# A nanobody against a DsrE/DsrF family protein

The target was an intracellular sulfur oxidation DsrE/DsrF family protein from Burkholderiales.

Target sequence: MSDQAVLKVVLHAPTADALQRARSNAGNLLREEPGAHVKIVLNAQAAIAALDEPQEALDAITWLCPNTLNRANRQNRAPLQVLAHGAILELARLQQDGWAYIRT

Starting nanobody, numbered sequentially along the chain: EVQLVESGGGLVQPGGSLTLSCAASGFTSRGYFMAWYRQAPGKKRELVAGIIGSGTTAYMDSVKGRFTISRDNAKNSVYLQMNSLRAEDTAVYYCAAIDLANLDVKYWGQGTLVTVSS

Backbone model:
């Protein structure tokens, strides 16, 4: 058995259905790999769905696109977090930092 | 035997500080979303703060900036530093381990009372 580098995964969901898959996949991934770094990144309809449908534990690792919030005139709700920049830039930077990108 | 044992509760004046501790035994807390909940009389139990294995934390808005959750994996323990306490922070505080695959609380502690009063 060999050691492996710390797993870093960003799950991207742009729709409400994709949000549900991202939540399920994140939960399963963290159960199997508790030390993994997992982020859920939401834009478009998925960000709105997350505001409307709390999942307190997974909301802690869920980031919303600020551009989506602004266009929809919605305020964030804790424990959901808001990205510093738009989702596309943040996703690109995460991939440059070695995060595996998975669109759900 | 699985246990979550809270400590550090007590009576404190407004503006004061307390540190709550949660020691886990019988399981490895790193694999769970470890959280502090609180329940004031007549209110529903609410999430206060949580931390996952990678160290990412989250806070409810009413405690952000005043409370800090942390963990010590070597001691299998989680802590809640509570500063600038207010009367509305009075509650029984519970440590909880949440199974992220099932999204339900797998283990609860017995709770520790925090009273903020003049």
């Amino acid at each position: 058995m060999s050691d492996q580098a710390v797993l870093k995964v960003v799950l991207h969901a742009p729709t409400a259905d994709a949000l549900q898959r991202a939540r399920s996949n994140a939960g399963n991934l963290l159960r199997e790999e508790p030390g993994a770094h997992v982020k859920i990144v939401l834009n478009a309809q998925a960000a709105i769905a997350a505001l409307d449908e709390p999942q307190e534990a997974l909301d802690a690792i869920t980031w919303l696109c600020p551009n989506t919030l602004n266009r929809a005139n919605r305020q964030n709700r804790a424990p959901l977090q808001v990205l510093a920049h738009g989702a596309i830039l943040e996703l690109a930077r995460l991939q440059q930092d070695g995060w595996a990108y998975i669109r759900t | 035997e699985v246990q979550l044992v809270e400590s550090g509760g007590g009576l404190v004046q407004p503006g004061g500080s307390l540190t709550l501790s949660c020691a886990a035994s019988g399981f490895t807390s790193r694999g769970y979303f470890m959280a502090w909940y609180r329940q004031a009389p007549g209110k529903k139990r609410e999430l206060v703060a949580g931390i996952i294995g990678s160290g990412t934390t989250a806070y409810m808005d009413s405690v952000k900036g005043r409370f800090t959750i942390s963990r010590d994996n070597a001691k299998n323990s989680v802590y809640l530093q509570m500063n600038s306490l207010r009367a509305e922070d009075t509650a029984v505080y519970y440590c909880a381990a949440i199974d992220l695959a099932n999204l339900d609380v797998k283990y609860w502690g017995q709770g520790t009372l925090v009273t903020v009063s003049s």

All structures and binding outcomes here were predicted by calculation, not measured.

1. The first design combined T56G in the binder's CDR2 with L103V in CDR3. T56 had rested against target I61, and L103 against target Q55 and L58. The pair underperformed its parent, the starting nanobody, in silico. No reliable binding pose emerged. Shortening the side chains may have removed useful packing, but their effects could not be separated.

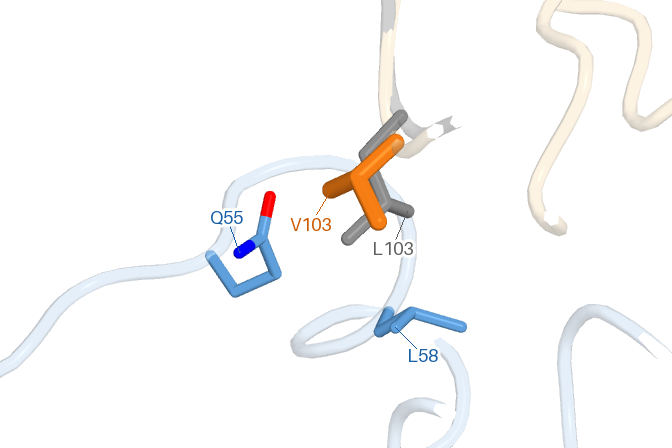
L103V beside target Q55 and L58, with the old side chain in gray, the new one in orange and target residues in blue. In every panel, a dashed line is a polar contact in that particular model; the description keeps to bonds found in a majority of the models.

2. L100K replaced a CDR3 leucine that lay against target L30, A57 and L58. The calculation disfavored it. The complex could not be modeled with confidence, plausibly because a charged amine is costly to bury among nonpolar side chains.

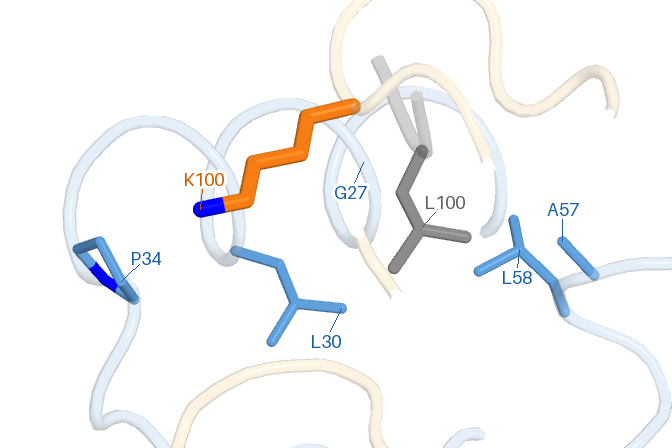
L100K with target G27, L30, P34, A57 and L58.

3. In CDR1, F33I exchanged the ring covering target A57 and A60 for a branched aliphatic group. This design underperformed in silico. Its placement was uncertain, but the small alanines may leave a shallow surface that a broad ring covers better.

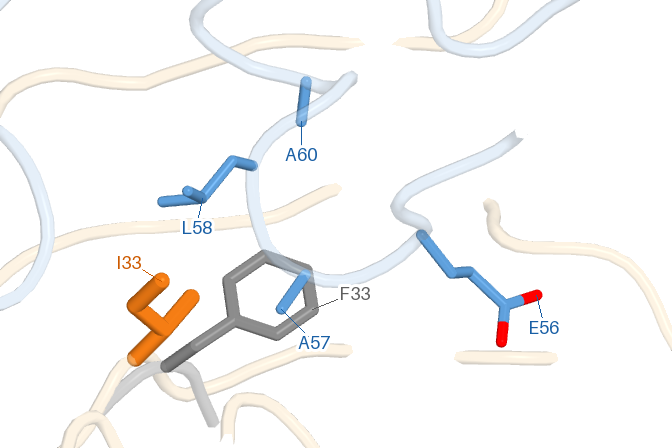
F33I with target E56, A57, L58 and A60.

4. F33L put leucine in place of the same ring over target A57 and A60. It was disfavored by the calculation, and the starting nanobody remained the parent. Again no dependable pose was found, which suggested that hydrophobicity alone was insufficient here.

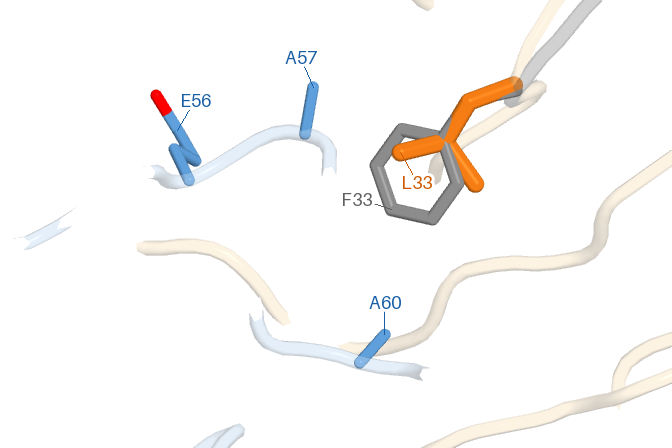
F33L with target E56, A57 and A60.

5. R30F changed a CDR1 arginine that only grazed target P34 and G35. The design outperformed the parent in silico and took its place. The phenylalanine settled against both loop residues, probably because proline and glycine offer exposed surfaces on which a ring can lie.

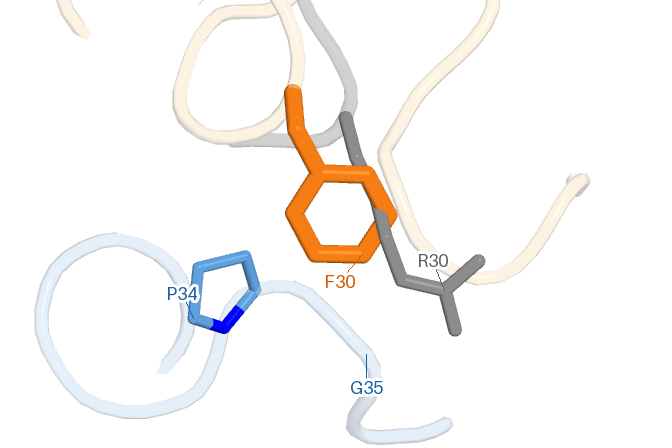
R30F beside target P34 and G35.

6. Y59M altered a CDR2 tyrosine in marginal contact with target A78. The calculation showed no clear preference, and the change was not kept. Methionine made equally little contact with A78, consistent with a position at the rim of the interface.

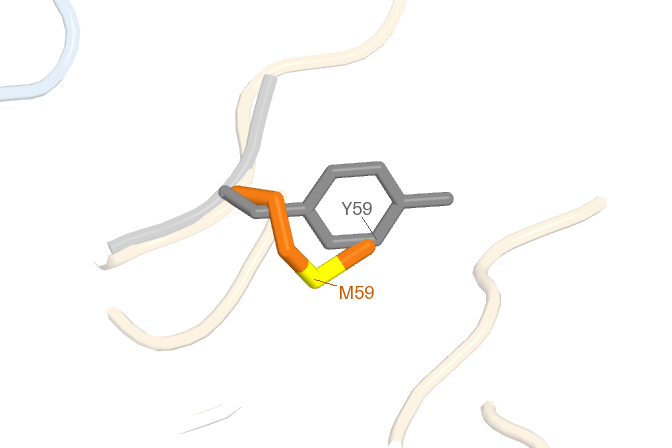
Y59M, with no target residue near enough to be drawn.

7. Y59M was next paired with D104K in CDR3. Y59 had skimmed target A78, while D104 had no persistent target contact. Favored by the calculation, the pair was carried forward. M59 brushed target A78 and P79, and K104 found no steady partner. Elsewhere, binder A58 gained packing against target P79 and binder D61 against target A78, while binder F33 lost target A60. Since Y59M alone had been neutral, the gain probably required D104K, by itself or with the methionine, although no direct contact explained it.

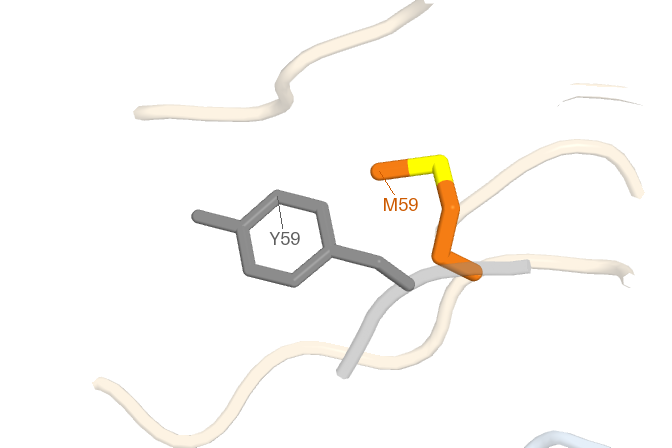
The Y59M change of the pair, with no target residue within drawing range.

8. I52L moved the branch point of a CDR2 side chain that, in this parent, lightly touched target A57 and I61. The design outperformed in silico and became the parent. L52 packed against target L30, and binder L103 gained target R23, although binder F30 lost target G35. Branching farther from the backbone probably helped leucine reach the target helix bearing L30.

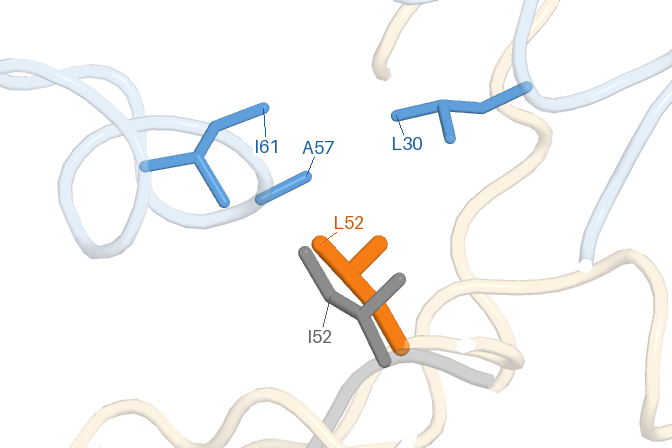
I52L among target L30, A57 and I61.

9. Y32P replaced a CDR1 tyrosine that had no lasting contact with the target. The calculation strongly disfavored it. No trustworthy pose resulted. Proline restricts the backbone and lacks an amide hydrogen, so it may have distorted the loop that presents binder F33.

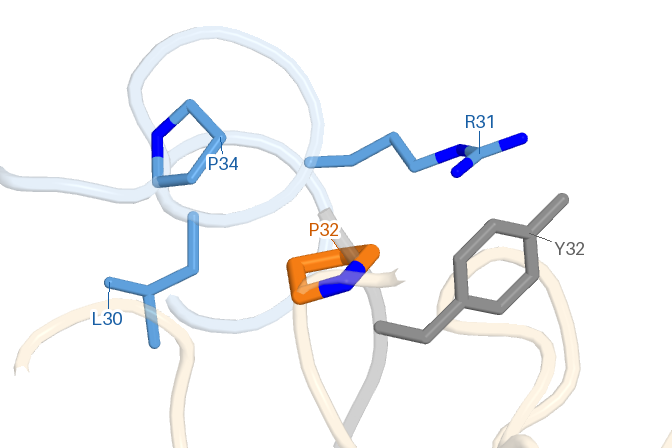
Y32P laid onto the parent's pose, with target L30, R31 and P34.

10. F30R restored the original arginine where phenylalanine lay against target P34. The design was about level with the parent in silico, and F30 was retained. Arginine also packed against P34, presumably through its methylene groups. The ring's earlier advantage may have depended on the contact with target G35, which had since been lost.

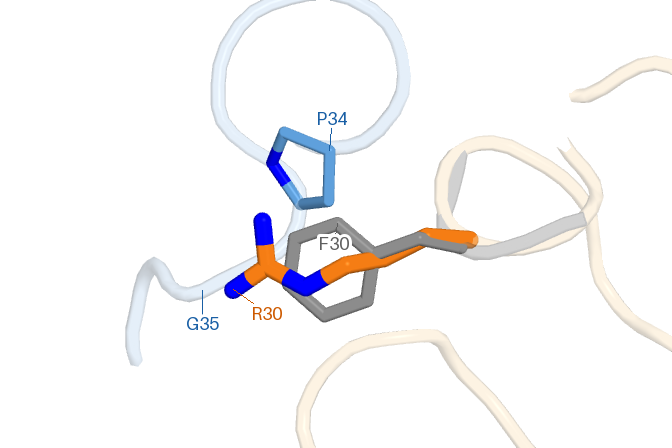
F30R beside target P34 and G35.

11. L100I substituted an isomer for the CDR3 leucine, now seated against target G27 and L30. It underperformed by a wide margin in silico. Isoleucine contacted target L30 and L58 but no longer G27. Binder A58 gained target A60, whereas binder F33, T56 and L103 lost their packing against target E56, I61 and R23, respectively. Branching next to the backbone apparently fitted the helix poorly and shifted the wider interface.

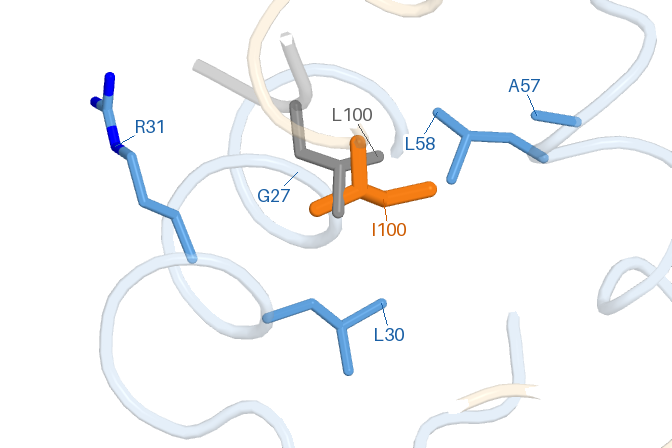
L100I with target G27, L30, R31, A57 and L58.

12. Y32D and F33M changed adjacent CDR1 residues. Y32 had no stable target partner, while F33 covered target E56 and A57. The combination was heavily disfavored by the calculation. Its binding mode was unresolved, and the cause could have been the loss of either ring or a new negative charge in the vicinity of target E56.

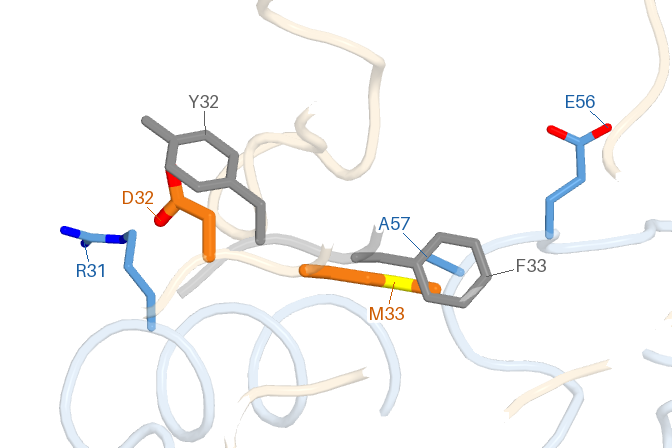
Y32D and F33M with target R31, E56 and A57.

13. I98T placed a smaller, polar residue in CDR3, where isoleucine had pressed against target A57. The calculation favored this design, which became the parent. Threonine made only glancing contact with A57, so the contacts did not account for the gain. It may have eased crowding while preserving the branched shape.

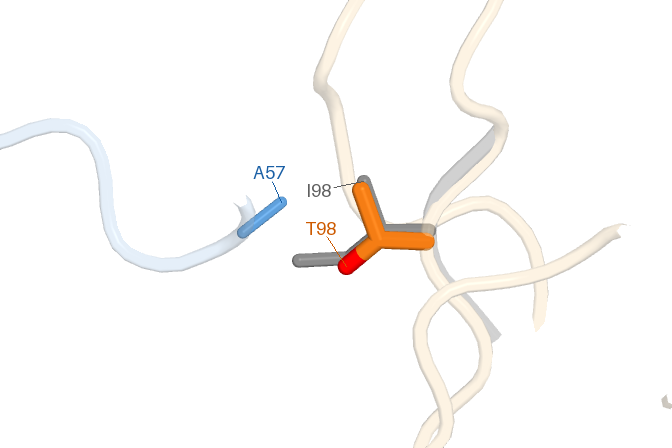
I98T beside target A57.

14. L100K was made in the new parent, whose leucine met target G27 and L30. The design underperformed severely in silico. As before, the lysine variant could not be placed reliably, consistent with a nonpolar site that offers no compensation for a buried charge.

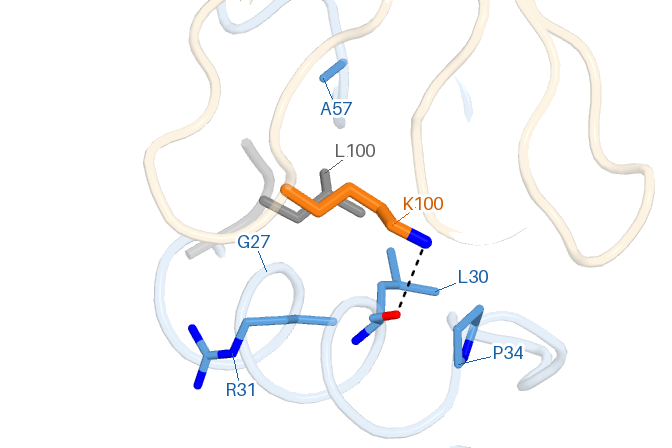
L100K with target G27, L30, R31, P34 and A57.

15. F33M, this time alone, replaced the ring lying on target E56 and A57. It was strongly disfavored by the calculation. Methionine kept A57 but lost E56, while binder S54 gained contact with target G35. A flexible, narrow chain seemingly could not reproduce the flat face of phenylalanine.

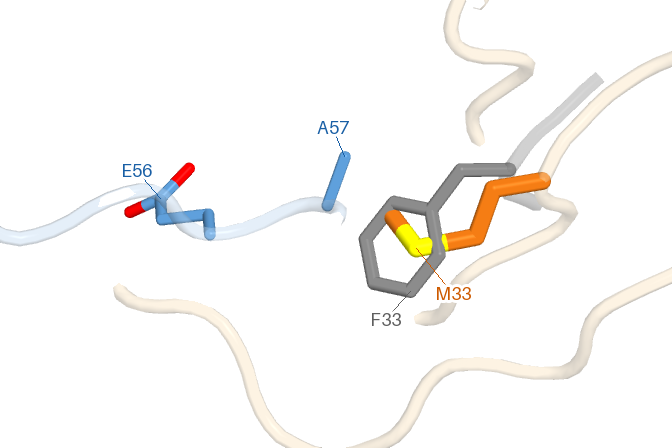
F33M beside target E56 and A57.

16. F33L was also made in this parent, replacing the ring over target E56 and A57. It greatly underperformed in silico and was not kept. Leucine retained only A57. Binder L52 and T56 lost their packing against target I61, and binder A58 against target P79, suggesting that the ring also helped hold CDR2 against the target.

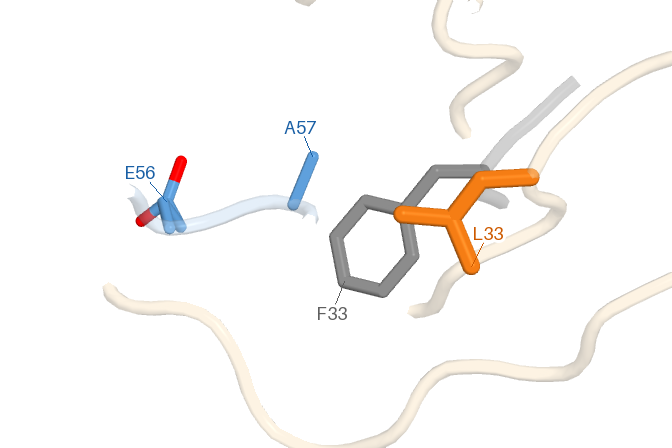
F33L beside target E56 and A57.

The best design overall was design 13, carrying R30F, I52L, Y59M, I98T and D104K. It far outperformed the starting nanobody in silico, and its interface was modeled with confidence.

Final sequence: EVQLVESGGGLVQPGGSLTLSCAASGFTSFGYFMAWYRQAPGKKRELVAGILGSGTTAMMDSVKGRFTISRDNAKNSVYLQMNSLRAEDTAVYYCAATDLANLKVKYWGQGTLVTVSS

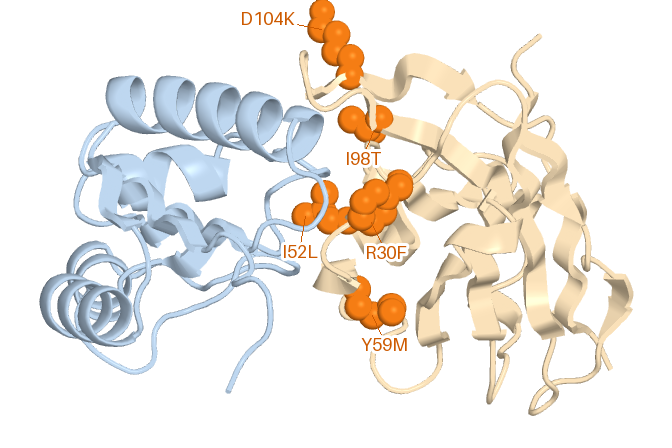
The final complex, with the target in pale blue, the binder in pale orange and side chains that differ from the start as orange spheres.

The predictions favored a binder with closely fitted nonpolar side chains: phenylalanine at 33 over target E56 and A57, leucine at 100 against target G27 and L30, and leucine at 52 against target L30 and I61. Around them, binder L103 met target R23, Q55 and L58, binder T56 met target I61, and binder A58, M60 and D61 lined the target loop at A78 and P79. The final model also held polar contacts at positions that were never varied. Binder D99 formed a salt bridge with target R31, binder S54 made a backbone hydrogen bond with target P34, and binder Y37 hydrogen-bonded to target E56, which also lay against binder L47.

The calculation further preferred threonine to isoleucine at binder position 98, and lysine at 104 in the company of M59, while position 30 ultimately accepted phenylalanine or arginine. It argued against aliphatic replacements at 33, lysine or isoleucine at 100, proline at 32, and shortening 56 and 103 together. At the central positions, predicted binding depended on side-chain shape as well as hydrophobicity.